Side-chain replacements in a minibinder against a helix-turn-helix DNA binding domain protein

The target is a helix-turn-helix DNA binding domain protein, possibly represented here by one domain, and the binder is a helical miniprotein of 73 residues. Nothing was measured in a laboratory: all structures and outcomes are computed predictions.

Target sequence: MKPISTATLKKRREREGYSQRQLALLCKCTQAAISALECGTMTQCSEDLANQIAKWLRRDVDELFIRNEDSRVARMTNAAGSKRQPVAA

Starting binder: SPEEEEELIHAFLDFLHDTGNDEALKAFLNFFDKAEEEGEEGLSAEELFEKFLSEYGEDYKEVFEEFKESLKQ

Folding the sequences together gives this model.
Amino acid sequence: MKPISTATLKKRREREGYSQRQLALLCKCTQAAISALECGTMTQCSEDLANQIAKWLRRDVDELFIRNEDSRVARMTNAAGSKRQPVAA
Amino acid sequence: SPEEEEELIHAFLDFLHDTGNDEALKAFLNFFDKAEEEGEEGLSAEELFEKFLSEYGEDYKEVFEEFKESLKQ
Repeated sequence: MKPISTATLKKRREREGYSQRQLALLCKCTQAAISALECGTMTQCSEDLANQIAKWLRRDVDELFIRNEDSRVARMTNAAGSKRQPVAA
Repeated sequence: SPEEEEELIHAFLDFLHDTGNDEALKAFLNFFDKAEEEGEEGLSAEELFEKFLSEYGEDYKEVFEEFKESLKQ
């Protein structure tokens, strides 16, 4: 999944009162992953991480992230065929 | 085990979030950050909880008792 806006993601985290380190703990990820999503050096993350971030920031995942089907999953599908994308998980 | 200790800590975090105890959640996160900065990473979950309650006081004892009750399920 890709952040809709890195600035919105950062602003939402700050409004909830979490540091990047604290949000990473809550989401069971690294602080570096949170920092990279917020600064735009990481443009995509797993659906699981996006769901965790949205949970702790008290938003729907679609308020903060765009699904990757047309960018990331499509590339995996092209490399491995059309049926290998994880549509159920 | 370390995995069980971490699971217990995350269970407390989830409990505080799910029950709307946002001030306690942030207080515990700030406490946890200080404990890690002081090099207290070897503490058990019980030791961390006990230290949190002693530092942050009576305000959070009722919430913690509710959490312990939720674990009996």

The target's site comprises Glu16, Arg21, Gln22, Leu25, Leu26, Lys55 and Trp56 in helices, and Gly17, Tyr18, Lys28 and Arg58 in loops. It offers leucine and aromatic surfaces alongside mostly basic charges, and the binder meets it with its first two helices. Each mutant is compared with the parent, the best design so far, and replacements always refer to the binder.

Here E50S keeps predicted binding steady. Neither glutamate nor serine at this position in the binder's third helix makes lasting contact with the target. The starting design remains the parent.

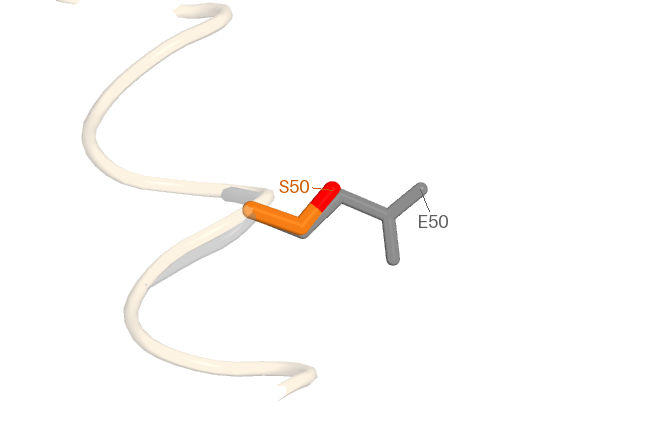
E50S, with the old binder laid onto the new pose and no target residue near enough to draw; close-ups show old side chains in gray, new ones in orange and target residues in blue. Only one of the repeated predictions is pictured each time, with dashes for its possible hydrogen bonds; the description keeps to bonds found in a majority of the models.

The model says L13M+E55D leaves the interface about as strong as before. In the first helix, methionine lies against target Leu25 and Leu26 as leucine did, a reasonable exchange between hydrophobic side chains. Binder position 55, in the third helix, stays off the interface, while binder Asp14 gains contact with target Trp56. Neither replacement is kept.

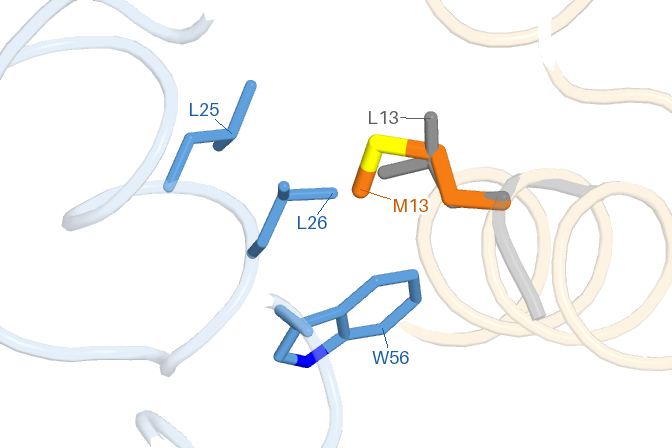
L13M with target Leu25, Leu26 and Trp56.

If tested, H10N+D14E+D22E+E36H should come out behind the parent. In the first helix, Asn10 still touches target Lys28 but lacks histidine's hydrogen bond to the target Leu25 backbone, while Glu14 retains the salt bridge to target Lys55 and reaches Trp56. In the second, Glu22 still pairs with target Arg58 but approaches the like-charged Glu16, and His36 gives up the salt bridge to target Arg21. The lost polar bonds are plausible causes, though no replacement is isolated.

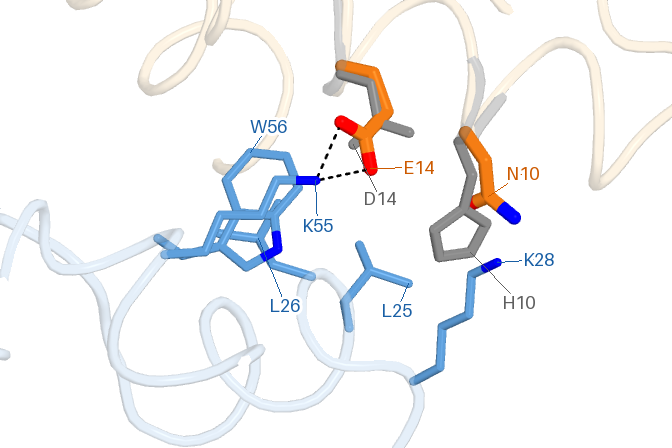
D14E and H10N with target Leu25, Leu26, Lys28, Lys55 and Trp56.

What E37D+G57D produces is essentially unaltered predicted binding. Glu37 in the binder's second helix only grazes target Arg21, whereas the shorter aspartate forms a salt bridge with it. Binder position 57 lies in a loop without stable target contact. The new charge pair brings no clear benefit in this mutant, and the parent stands.

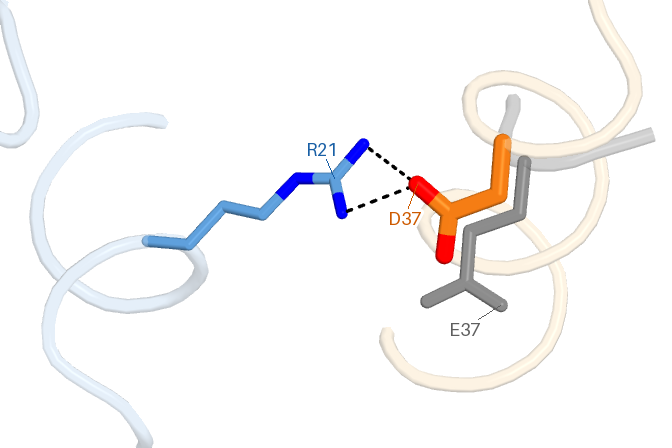
E37D with target Arg21.

Here H17F+D22F+K26Q+F32Y holds modelled binding level. Phe17, in the first helix, covers target Lys55, Trp56 and Arg58 as histidine did, but without the hydrogen bonds. Phe22 rests against target Arg58 in place of a salt bridge. Gln26 trades lysine's contacts with the target Glu16 backbone and Tyr18 for hydrogen bonds to the Gly17 backbone and Gln22, and Tyr32 preserves contact with target Leu25. Aromatic packing may compensate for the lost polar bonds. The mutant is not adopted.

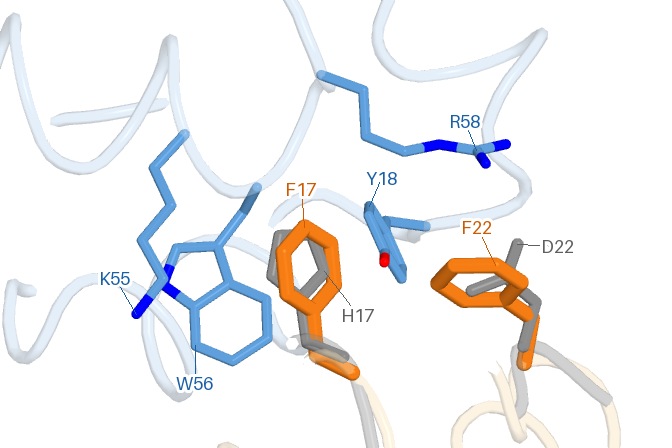
H17F and D22F with target Tyr18, Lys55, Trp56 and Arg58.

According to the model, E40K leaves the interface intact. The charge reversal falls in a binder loop where neither side chain engages the target consistently, which probably explains the indifference. Glutamate stays.

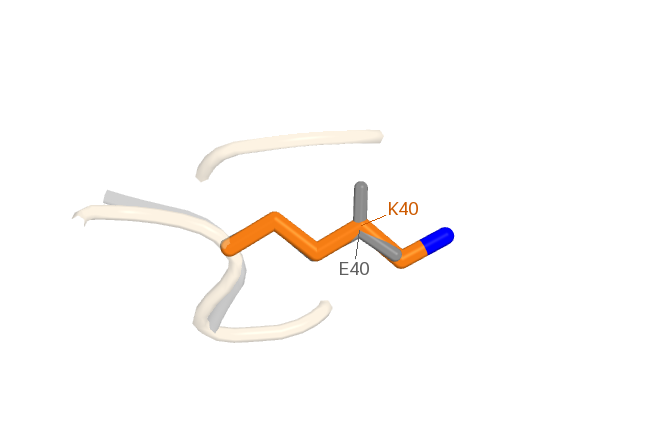
E40K, with the old binder laid onto the new pose and no target residue near enough to draw.

If N30R is tested, it should finish level with the parent. Asn30, in the binder's second helix, hydrogen bonds to target Gln22, which the longer arginine merely brushes. That bond appears dispensable on its own, but the parent retains asparagine.

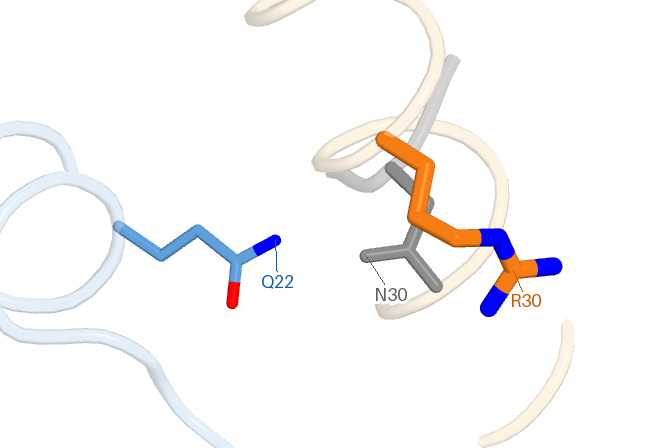
N30R with target Gln22.

The expected result of H10Y+K26H is unaltered binding. Tyr10 keeps the hydrogen bond to the target Leu25 backbone and the contact with Lys28, and its larger ring also covers Leu25 and Leu26. His26 preserves lysine's contacts with the target Glu16 backbone and Tyr18 and extends to Gly17. However, binder Leu13 loses target Leu25, and binder Leu25 loses target Trp56, so gains and losses may cancel. The parent is unchanged.

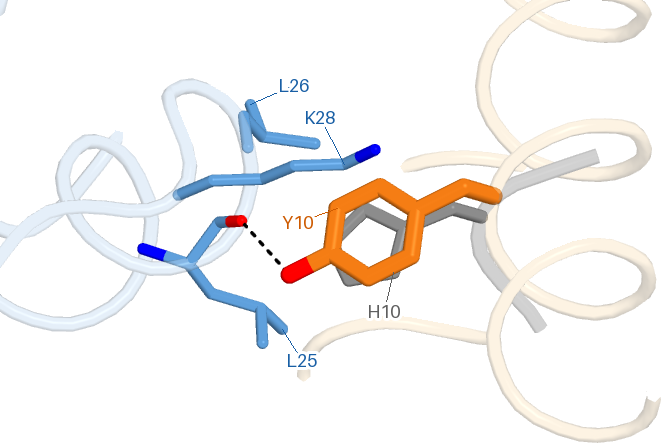
H10Y with target Leu25, Leu26 and Lys28.

Here L13Y makes little difference to predicted binding. Tyrosine maintains contact with target Leu26 but not Leu25. Binder His10 gains a hydrogen bond to the target Leu26 backbone, and binder Asp14 reaches target Trp56. Position 13 evidently accommodates hydrophobic side chains of several shapes, and leucine stays in the parent.

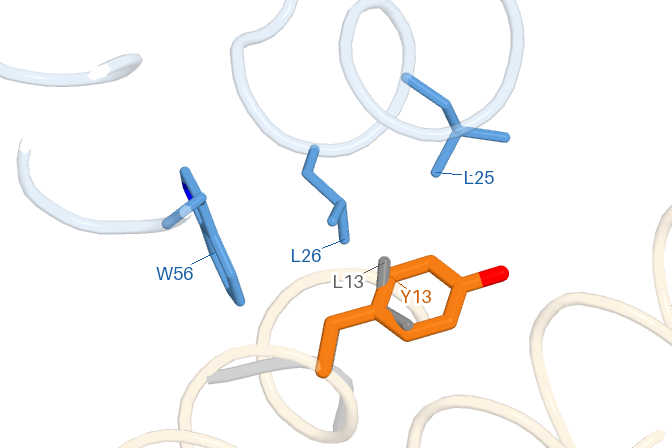
L13Y with target Leu25, Leu26 and Trp56.

The model says D22E+L29F weakens the interface. Glu22 preserves the salt bridge to target Arg58. Binder Leu29, midway along the second helix, sits against target Tyr18, Gln22 and Leu26, and phenylalanine adds Leu25 to these. Meanwhile, binder Leu13 loses target Leu25, and binder His17 loses its packing and a hydrogen bond with target Arg58. The bulkier ring may disturb the fit of the first helix, although D22E could also be responsible.

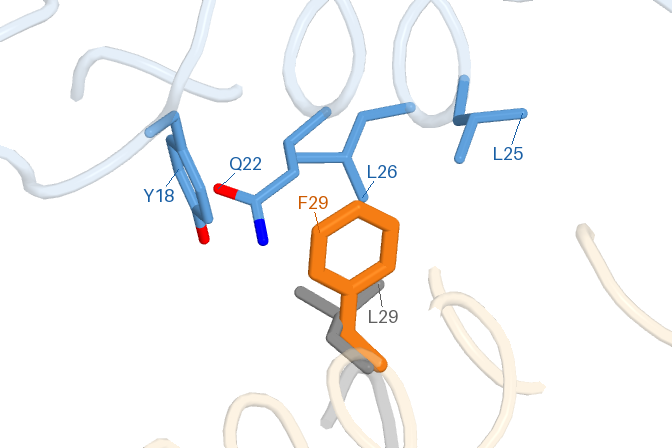
L29F with target Tyr18, Gln22, Leu25 and Leu26, with the old binder laid onto the new pose.

If tested, K26R+L29M+N30Q+D33I should trail the parent. All lie in the second helix. Arg26 bonds to the backbone of target Glu16 and Gly17 but leaves Tyr18, and Met29 keeps leucine's partners while adding target Leu25. Gln30 and Ile33 both forfeit hydrogen bonds to target Gln22, with isoleucine resting against Arg21 and Gln22 instead. Binder His17 also loses its bond to the target Lys55 backbone. Stripping polar partners from Gln22 may matter here, even though losing the Asn30 bond alone was tolerated.

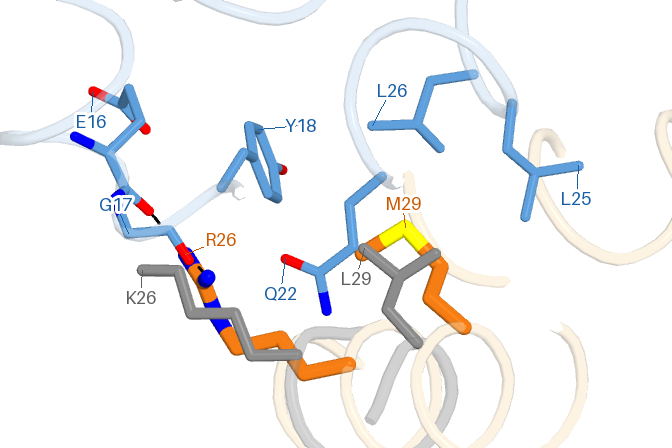
L29M and K26R with target Glu16, Gly17, Tyr18, Gln22, Leu25 and Leu26.

What F32L+E37D produces is tighter predicted binding. Leu32, in the second helix, has only marginal contact with target Leu25, where phenylalanine rested against it. Asp37 again forms a salt bridge with target Arg21, and binder Asp33 gains packing and a backbone hydrogen bond with that arginine. Since E37D gave no gain alongside G57D, the smaller residue at 32 may help the helix settle toward Arg21, but F32L is not examined alone. This mutant becomes the parent.

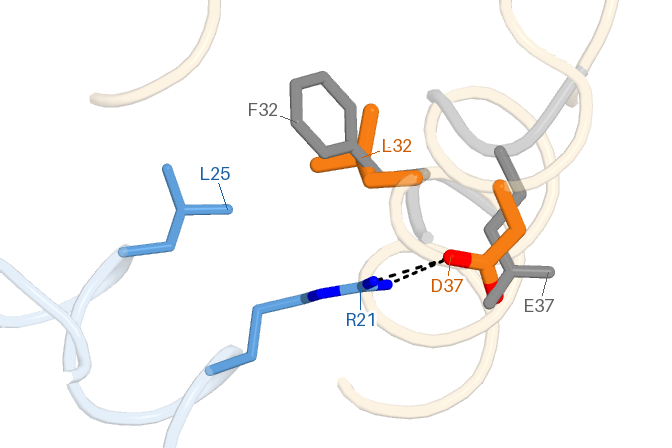
F32L and E37D with target Arg21 and Leu25.

Here H17R+L29A+L32F+E36L lowers predicted binding, and the binder shifts on the target. Arg17 leaves target Lys55, Trp56 and Arg58 for the Leu25 backbone and Lys28. Ala29 touches target Leu25 and Leu26 but no longer Tyr18 or Gln22, while Phe32 and Leu36 rest on target Leu25 and Arg21, respectively. Binder Asp14 switches from target Lys55 to Lys28, and binder Asp22 pairs with Lys55. Placing arginine at a basic patch and shrinking residue 29 may together dislodge the original pose. The mutant is discarded.

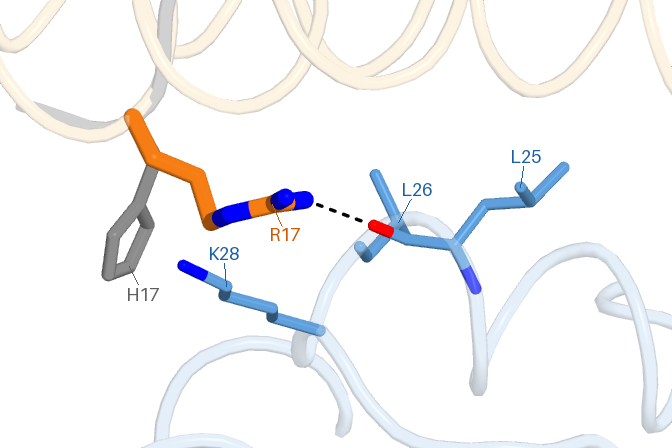
H17R with target Leu25, Leu26 and Lys28, with the old binder laid onto the new pose.

The model says L29Q+D33Y+E36R+D37E weakens the interface severely. No reliable binding pose emerges, so new contacts cannot be assigned. In the parent, binder Leu29 supplies hydrophobic packing, Asp33 bonds to target Arg21 and Gln22, Asp37 pairs with Arg21, and Glu36 lies at its margin. Making position 29 polar, removing an acid and introducing a positive charge near Arg21 probably undermine the second helix's attachment together. The parent stands.

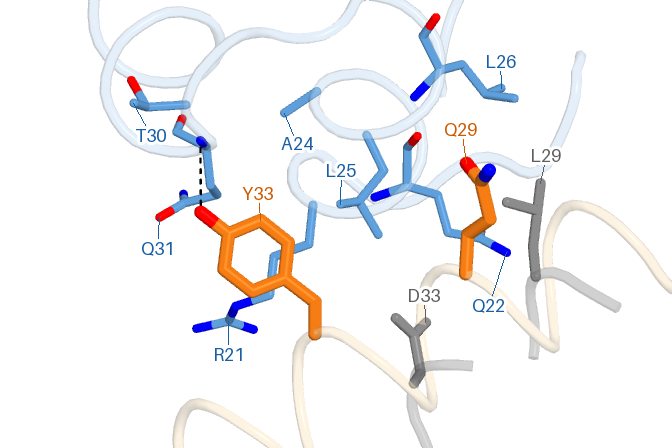
L29Q and D33Y with target Arg21, Gln22, Ala24, Leu25, Leu26, Thr30 and Gln31.

If E5D is tested, it should come out ahead of the parent. Neither acid at this position early in the first helix has a lasting target contact, and the only change elsewhere is that binder Asp33 stops packing against target Gln22. The contacts do not explain the gain. E5D is carried forward.

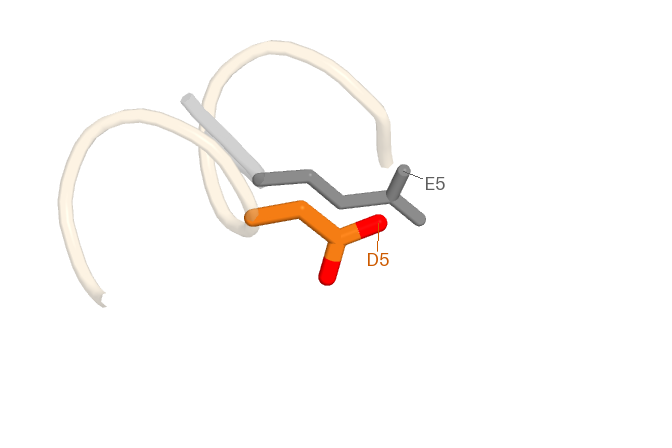
E5D, with no target residue near enough to draw.

The expected result of H10Y+L13M+K26H+K61R is tighter binding. Tyr10 again adds packing on target Leu25 and Leu26 while preserving histidine's contacts. Met13 stays on target Leu26, His26 keeps the target Glu16 backbone and Tyr18, and Arg61 in the fourth helix is off the interface. Binder Asp14 gains target Trp56, although binder Asp22 nears the like-charged target Glu16. Broader leucine coverage may help, but H10Y+K26H and L13M each appeared in neutral mutants of the earlier parent, so the benefit may depend on the combination or background. The set is kept.

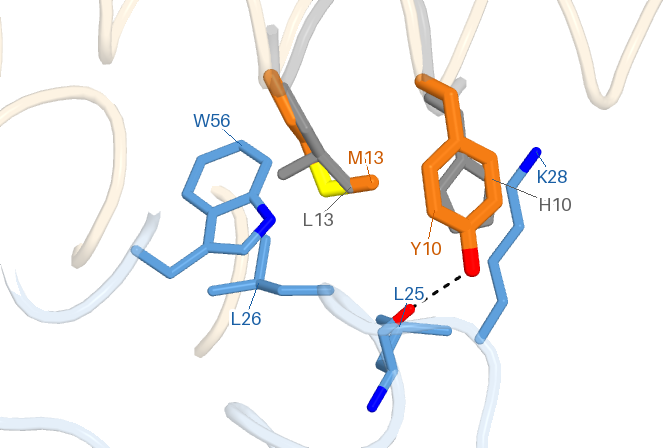
H10Y and L13M with target Leu25, Leu26, Lys28 and Trp56.

This last mutant is the best design overall. It carries E5D+H10Y+L13M+K26H+F32L+E37D+K61R, and its interface is modelled with confidence and predicted to be far better than that of the starting design.

Final binder: SPEEDEELIYAFMDFLHDTGNDEALHAFLNFLDKAEDEGEEGLSAEELFEKFLSEYGEDYREVFEEFKESLKQ

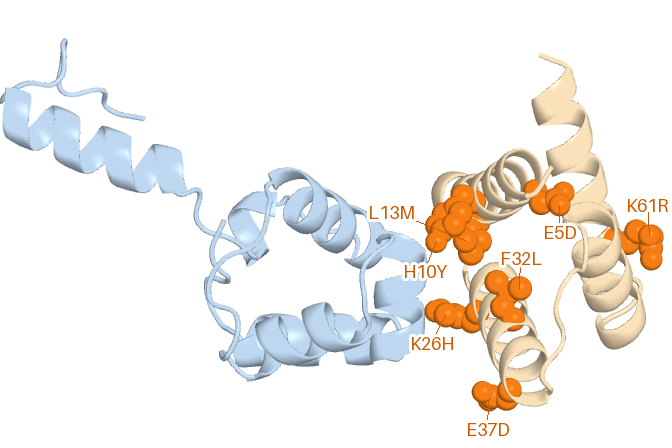
The final complex, with the target in pale blue, the binder in pale orange and side chains that differ from the start as orange spheres.

The predictions favor a binder that covers the target's leucines and aromatic rings and sets acids against its basic residues. On the first helix, this means a hydrogen-bonding ring at position 10 and a hydrophobic residue at 13 for target Leu25 and Leu26, an acid at 14 for target Lys55, and a ring at 17 against target Lys55, Trp56 and Arg58. On the second, the favored design has Asp22 facing target Arg58, Leu25 against target Tyr18 and Trp56, and a hydrogen bond donor at 26 for the target backbone near Glu16. It also has leucines at 29 and 32, Asp33 bonding to target Gln22, and acids at 33, 36 and 37 around target Arg21.

The predictions disfavor replacing binder Leu29, removing the acid at 33 or 36, lengthening Asp22 to glutamate, and placing arginine at 17 or 36. Each of these cautions comes from mutants with several replacements, so individual effects remain uncertain.